# Swapping antibody residues against a MerR regulatory protein

A helical glutamate, faced by two antibody arginines and a tyrosine, marked this site on the target, a bacterial MerR regulatory protein. Every structure and effect described here was predicted, and none was measured.

Target sequence: MALVKTWYDIDAAAEKFGIKEATLKFWASEGLVRSEREEGDIVRVHIDDVRLQVADMIKEAESKS

Starting antibody Fv: VH: QVQLQQSGPRLVRPSQTLSLTCAISGDSISSSDPRWSWIRQSPSRGLEWLGRTFYYSSWQNEYAVSVKSRITVNPDTSRNQFTLQLNSVTPEDTALYYCARANLTPSSFYFAYWGQGTLVTVSS VL: QSALTQPASVSGSPGQSITISCTGTSSDIGYYDLVTWYQQHPDKAPKVLLYYVSERASGVSSRFSGSKSGNTASLTISGLQAEDQADYHCSSYASSGGVVFGGGTKLTVL

Folding the sequences together gives this model.
Amino acid sequence: MALVKTWYDIDAAAEKFGIKEATLKFWASEGLVRSEREEGDIVRVHIDDVRLQVADMIKEAESKS
Amino acid sequence: QVQLQQSGPRLVRPSQTLSLTCAISGDSISSSDPRWSWIRQSPSRGLEWLGRTFYYSSWQNEYAVSVKSRITVNPDTSRNQFTLQLNSVTPEDTALYYCARANLTPSSFYFAYWGQGTLVTVSS
Amino acid sequence: QSALTQPASVSGSPGQSITISCTGTSSDIGYYDLVTWYQQHPDKAPKVLLYYVSERASGVSSRFSGSKSGNTASLTISGLQAEDQADYHCSSYASSGGVVFGGGTKLTVL
């Protein structure tokens, strides 16, 4: 049985994509990725939104080189 | 080139509503990357971010905790501008008010474009 | 008020290096890597120098550098010049939402 996981803890998402937790928090604060907060902290992110932002980040890097 | 032009009254009486307008040229307020903010500056508190509006999937607003109960920032897409309304002002709201556009990319954020500033005095 | 803490003033002579500190909390500087430094000359709007702690904005001299350790960020200006005399402001995102600024530092070049 395969499970489709859409909400990841910040550390798990950061590890999955090889990016900093601070970068994910930045994207969440700007509304670029859906997120969940606990006690004011951003603790989870929607992985599909993260995937889109990673793609845009790569595109931004390619346009600079 | 992006330019921000401010307008609005410079004197407001206590308990009234402070209203300022920021007109945008060289960009669209409906662009999804920009963040449209109001920031004020006073000798006693320095720079103080007040709030913002932006379009990403839908219109979004975020306000500083210190003014959240009194502030509204509204886009006006037909005039390509956004407004600040700050209710129930006191002399502590006397400041130089700026509108600003954040320069947002997946790897950067900072206020790159600023209006000319409007000094607002709250006094009877 | 949870403004970021900066020294009120610093001074230096031409050619020297100076450092301006910016201290916040685990809820702002310690939570994000979104420290931004602005330079402001009299009667002008702030101009960005550094973002993302240490990244220089376009056209900014390599004499400006930034770092962060824990809840304290630092702006270092090397090879101090007369035109560096200005106010300097740090900012960060706060975990409660929004942006917070430091109180500002007046740099005097003697």

Binder residues are labelled HC (heavy chain) or LC (light chain), and unlabelled residues belong to the target. Numbering is sequential along each chain. Each mutant was built from and compared with the reference, the best design up to that point.

Initially, that glutamate, E30, formed salt bridges with HC R35 and HC R52 and a hydrogen bond with LC Y93. Nearby, F26 lay against HC L104, HC F109, LC Y32 and LC L34.

## HC S107G/S108M and LC Y32F

HC S107 hydrogen-bonded to E60, HC S108 grazed F26, and LC Y32 rested on K25 and F26. In predicted binding, the mutant underperformed the reference. It had no reliable pose, possibly in part because glycine lacks serine's hydroxyl and loosens loops.

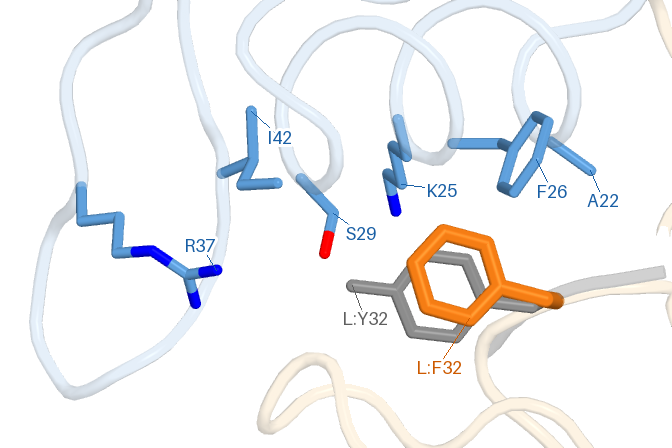
LC Y32F near K25 and F26, with the old side chain gray, the new one orange and target residues blue. The close-ups each come from a single predicted structure, whose polar contacts are dashed; some don't hold up in repeat predictions, and the text doesn't count them.

## HC P34A/P106M and LC Y51E

HC P106 contacted W27, D56 and M57, while HC P34 and framework residue LC Y51 had no consistent target partner. The modelled bond with the target was stronger than in the reference, so all three swaps were carried forward.

HC M106 kept the backbone hydrogen bond to W27 and lay against W27, Q53, M57 and E60. Elsewhere, HC F54 reached E30, and LC Y52 lost its hydrogen bond to T23. Flexible methionine may have fitted this surface, but no swap was tested alone.

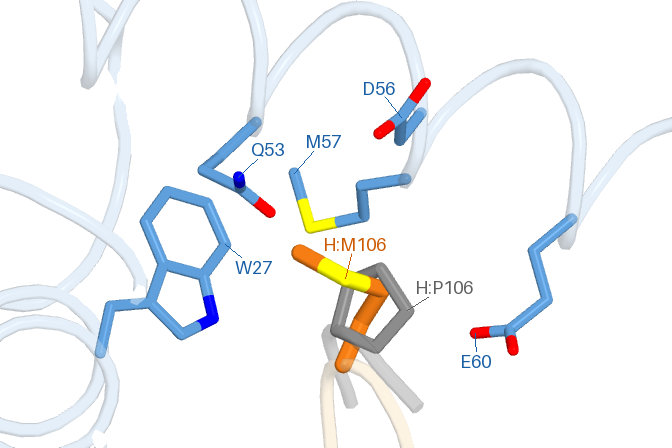
HC P106M among W27, Q53, D56, M57 and E60.

## HC R52Y/Y56P/S107L

HC R52 paired with E30 and hydrogen-bonded to the S29 backbone, HC Y56 covered G31 and L32, and HC S107 brushed F26. Our calculations indicated that these swaps strongly disfavored complex formation. No dependable pose emerged, plausibly reflecting the lost charge and proline's constraint on the backbone.

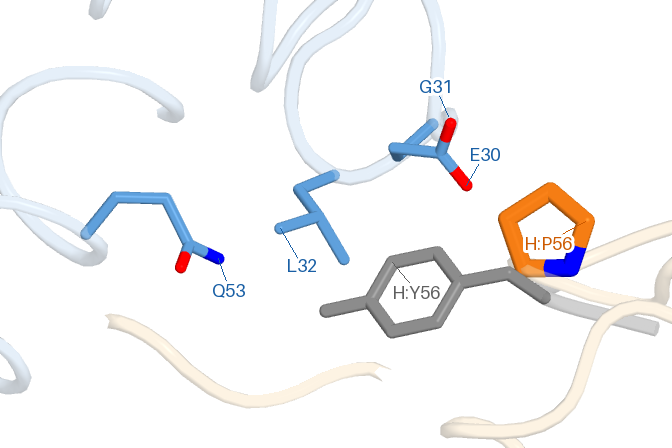
HC Y56P near G31 and L32, overlaid on the reference pose.

## HC N103D/M106P and LC Y31R

HC N103 had no stable target contact, HC M106 occupied the patch around W27, and LC Y31 touched A22 and K25. Predicted binding fell far below that of the reference. The antibody sat differently, with LC R31 against L52 and salt-bridged to D56, and HC P106 only skimming G31. The new charges may have encouraged this shift.

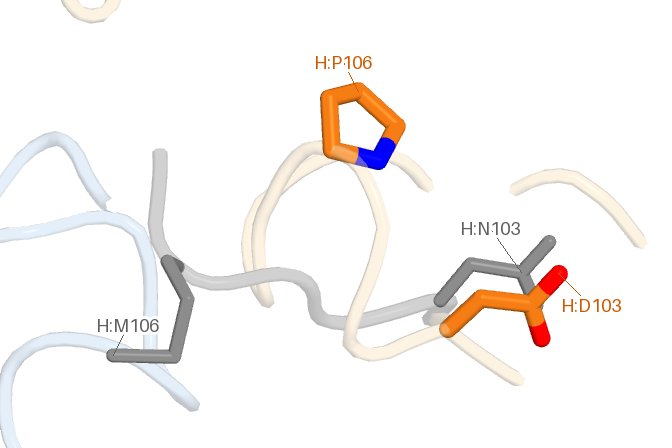
HC M106P/N103D, with the old binder overlaid on the new pose.

## HC Y56L/T105K and LC Y93D

HC Y56 lay over G31 and L32, HC T105 grazed F26 and E60, and LC Y93 contacted F26, S29 and E30. The mutant's computed hold on the target was much weaker than the reference's. Its placement was uncertain. Two rings were gone, and aspartate may have repelled E30.

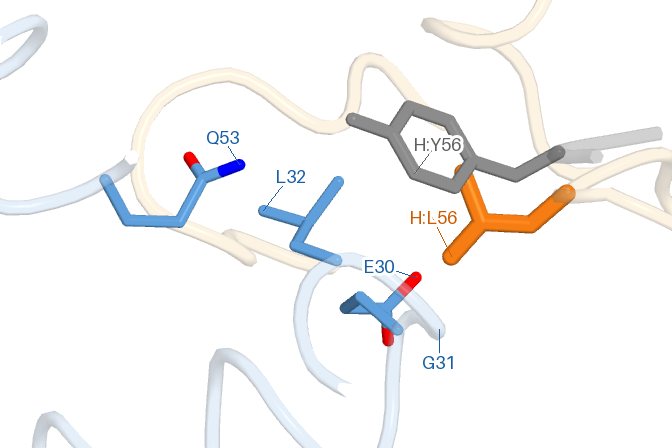
HC Y56L beside G31 and L32, placed on the reference pose.

## HC R35K/S108G and LC Y93F

HC R35 held both the backbone and carboxylate of E30, LC Y93 hydrogen-bonded to the same residue, and HC S108 brushed F26. The calculations indicated that this combination greatly hindered association. No pose was trustworthy. Even conservative swaps can plausibly unravel such a network, since lysine offers fewer hydrogen bonds than arginine and phenylalanine has no hydroxyl.

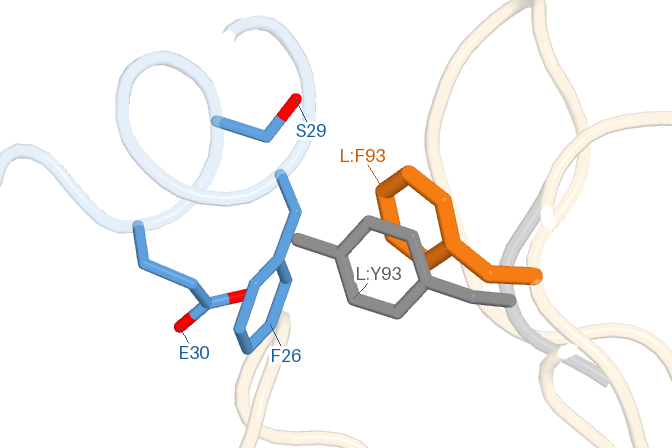
LC Y93F with F26, S29 and E30, superimposed on the reference pose.

## HC F54N/T105W and LC D33T

HC F54 leaned on E30, HC T105 lightly touched F26 and E60, and LC D33 formed a salt bridge with K20. Modelled binding trailed the reference by a wide margin. The pose was unresolved, perhaps through loss of the charge pair or crowding by tryptophan.

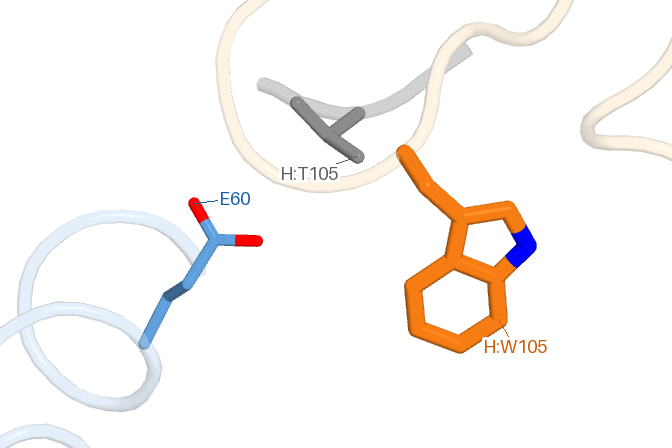
HC T105W near E60, overlaid on the reference pose.

## HC R52E and LC Y32M

HC R52 engaged S29 and E30, while LC Y32 rested against A22 and F26. The predicted bond was far weaker than in the reference. No convincing arrangement appeared, and placing a negative charge opposite E30 was a likely contributor.

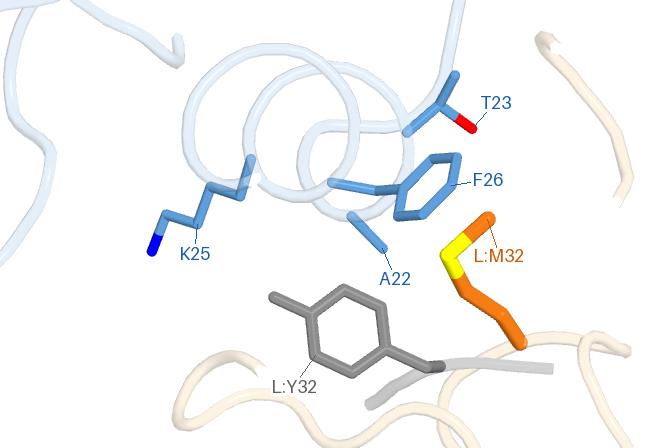
LC Y32M with A22, T23, K25 and F26.

## HC F54I/S107G

HC F54 lay against E30, and HC S107 scarcely reached F26. Our calculations indicated that the pair made complex formation much less favorable. The mutant could not be placed reliably. These modest contacts did not readily explain so large a loss.

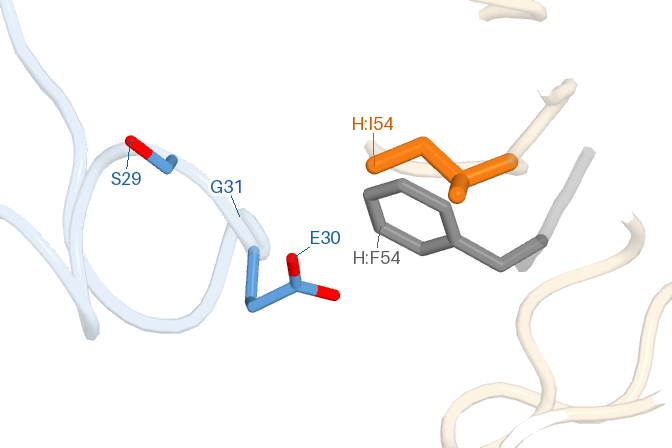
HC F54I beside S29, E30 and G31.

## HC R52H/Y56S and LC L34V

HC R52 held S29 and E30, HC Y56 covered G31 and L32, and LC L34 touched F26. The mutant was predicted to underperform the reference greatly. It lacked a clear pose, perhaps because all three side chains became shorter and histidine is mostly uncharged at neutral pH.

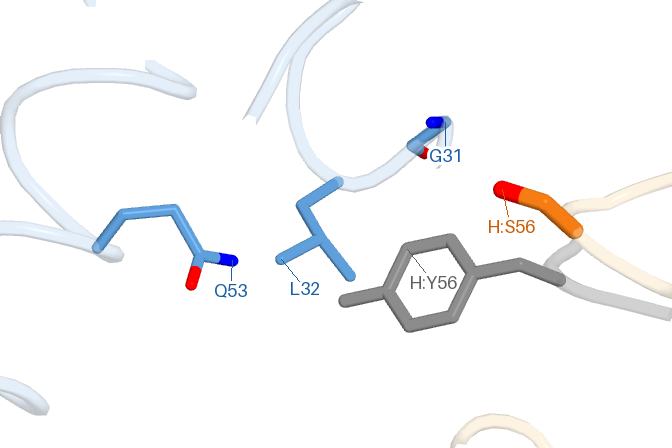
HC Y56S near G31, L32 and Q53, placed on the reference pose.

## HC R52D/Y56M

HC R52 and HC Y56 together spanned the stretch from S29 to L32. With both swapped, the computed bond was much weaker than in the reference. No settled pose resulted. Aspartate probably repelled E30, and methionine could not offer tyrosine's flat face.

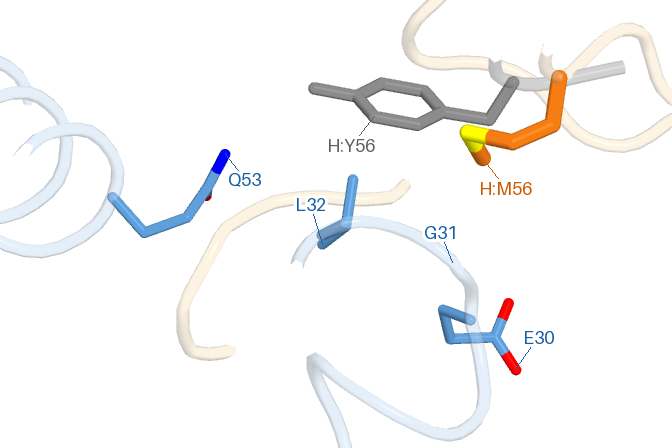
HC Y56M with E30, G31, L32 and Q53.

## HC R52F/S108Q and LC D33E

HC R52 and LC D33 formed salt bridges with E30 and K20, respectively, and HC S108 grazed F26. By our calculations, these swaps heavily disfavored the complex. Its geometry remained uncertain. LC D33E preserved its charge, making the lost arginine the likelier cause.

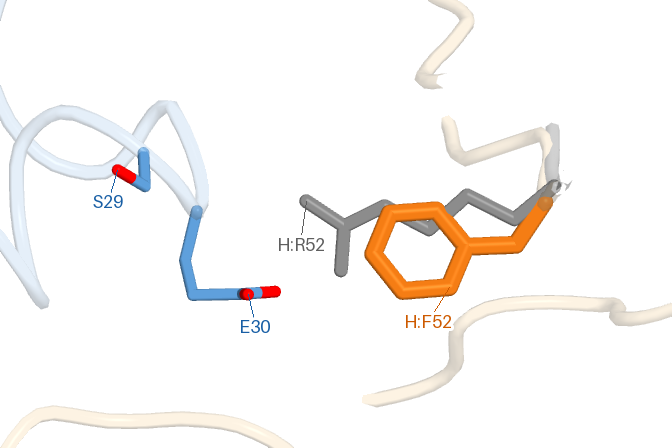
HC R52F beside S29 and E30, superimposed on the reference pose.

## HC F109R and LC Y32V/Y93A

All three original rings touched F26, and HC F109 and LC Y93 also met E30. Predicted binding lagged far behind the reference. No credible pose was found, consistent with dismantling the aromatic enclosure around F26.

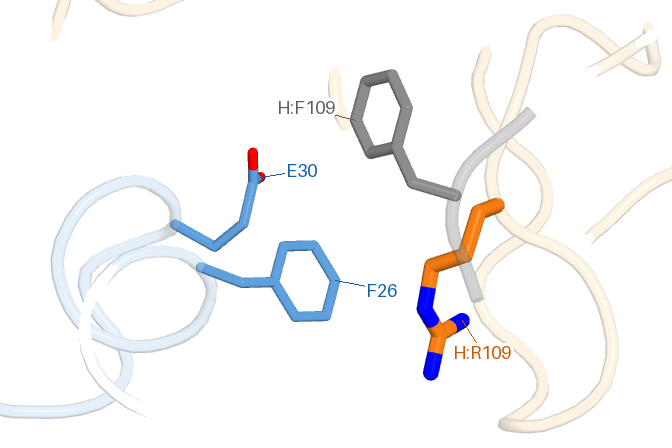
HC F109R near F26 and E30, overlaid on the reference pose.

## HC Y56S/T105R/S108M

HC Y56 covered G31 and L32, HC T105 skimmed F26 and E60, and HC S108 brushed F26. The modelled attachment was far weaker than in the reference.

HC S56 hydrogen-bonded to the G31 backbone, while HC R105 and HC M108 made only glancing contacts. Packing of HC F54 against E30 and HC M106 against W27 disappeared, as did the bond from HC R52 to S29. The new hydrogen bond apparently could not compensate.

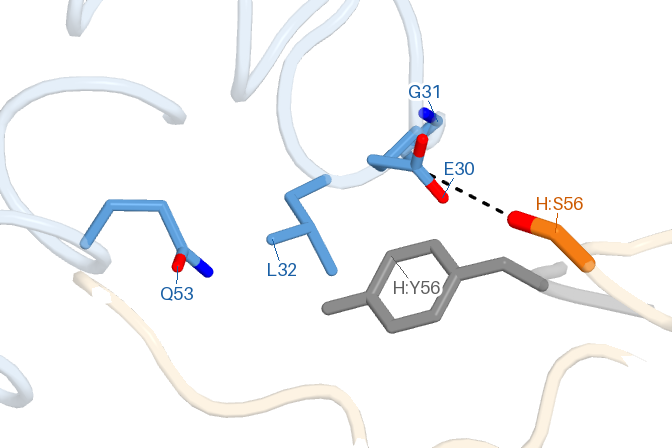
HC Y56S with E30, G31, L32 and Q53.

## HC M106P/F109Y

HC M106 contacted W27, Q53, M57 and E60, and HC F109 lay against F26 and E30. Our calculations indicated that these swaps strongly favored complex formation, and the mutant became the reference.

HC P106 nestled against W27, D56 and M57, keeping the backbone hydrogen bond to W27, and HC Y109 retained the ring's contacts. The HC S107 backbone gained a hydrogen bond to E60, although HC R52 released S29 and HC F54 left E30.

Proline may have steadied the loop, and tyrosine may have suited the partly polar surroundings. Neither swap was isolated, and HC M106P had also appeared in a much poorer mutant.

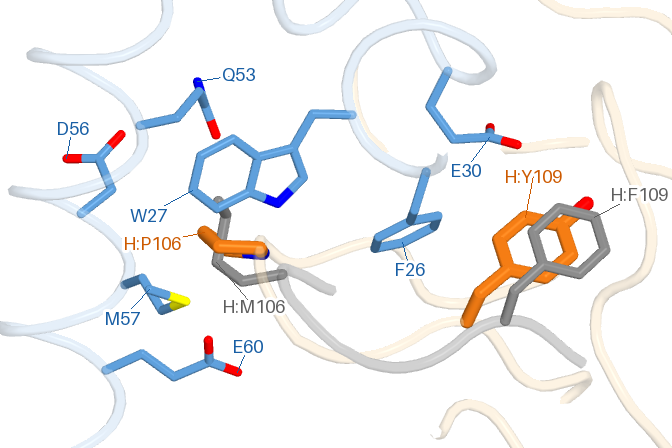
HC M106P/F109Y among F26, W27, E30, D56, M57 and E60.

## HC S108Q and LC Y93A/S96D

LC Y93 contacted F26, S29 and E30, HC S108 grazed F26 and E60, and LC S96 brushed S29 and R37. In computed binding, the mutant fell far short of the reference. It had no dependable placement, plausibly because alanine supplied neither a ring for F26 nor a hydroxyl for E30.

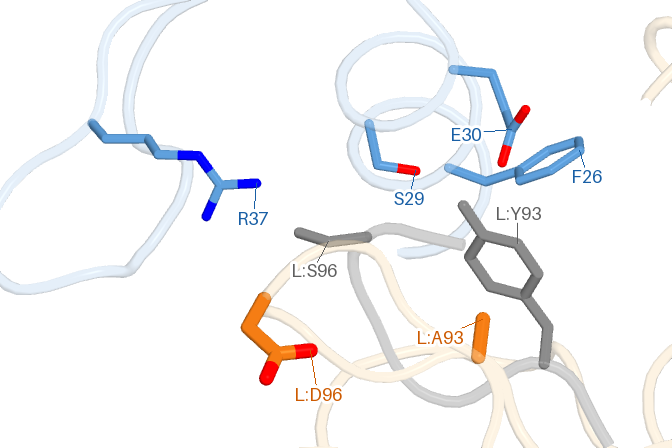
LC Y93A/S96D with F26, S29, E30 and R37.

## HC R52S and LC D33I

HC R52 paired with E30, and LC D33 with K20. The predicted bond was much weaker than in the reference. No reliable pose remained, probably because neither replacement could form a salt bridge.

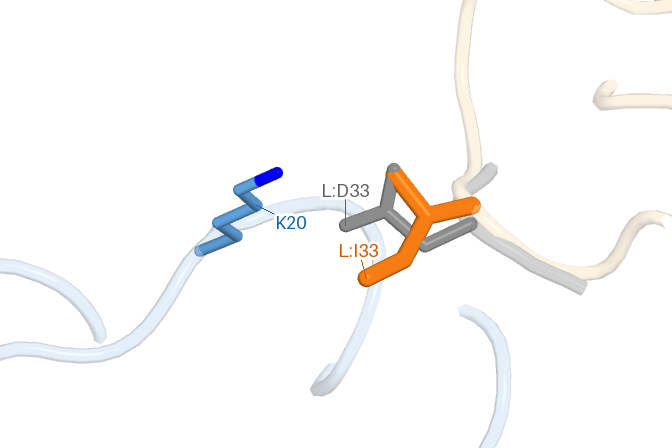
LC D33I near K20, placed on the reference pose.

## What the predictions favor at this site

Best design overall: VH: QVQLQQSGPRLVRPSQTLSLTCAISGDSISSSDARWSWIRQSPSRGLEWLGRTFYYSSWQNEYAVSVKSRITVNPDTSRNQFTLQLNSVTPEDTALYYCARANLTPSSYYFAYWGQGTLVTVSS VL: QSALTQPASVSGSPGQSITISCTGTSSDIGYYDLVTWYQQHPDKAPKVLLEYVSERASGVSSRFSGSKSGNTASLTISGLQAEDQADYHCSSYASSGGVVFGGGTKLTVL

This design differed from the start by HC P34A/F109Y and LC Y51E, and it ranked far higher in predicted binding. Its confidently modelled interface included a salt bridge between LC E51 and K64, which was not evident when that swap first entered.

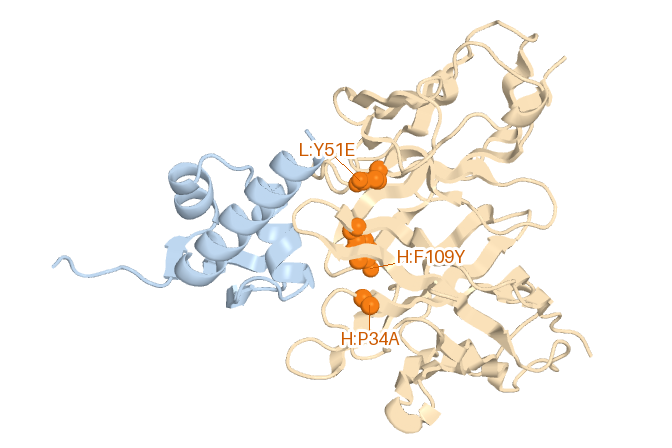
The final complex, with the target pale blue, the binder pale orange and side chains differing from the start as orange spheres.

The predictions favor surrounding E30 with positive charge and hydrogen-bond donors: arginines at HC 35 and HC 52, and tyrosine at LC 93. Around F26 they favor rings and leucines, supplied by HC Y109, HC L104, LC Y32 and LC L34. The preferred design also covered G31 and L32 with HC Y56, set HC P106 against W27, offered E60 the small hydroxyl side chains of HC T105 and HC S107, and matched K20 with acidic LC D33.

The models argue against removing those charges, placing acids opposite E30, or stripping rings from around F26. Every mutant that replaced HC R52, HC Y56 or LC Y93 ranked far worse, although the swaps always came in groups, so their individual costs remain inferences.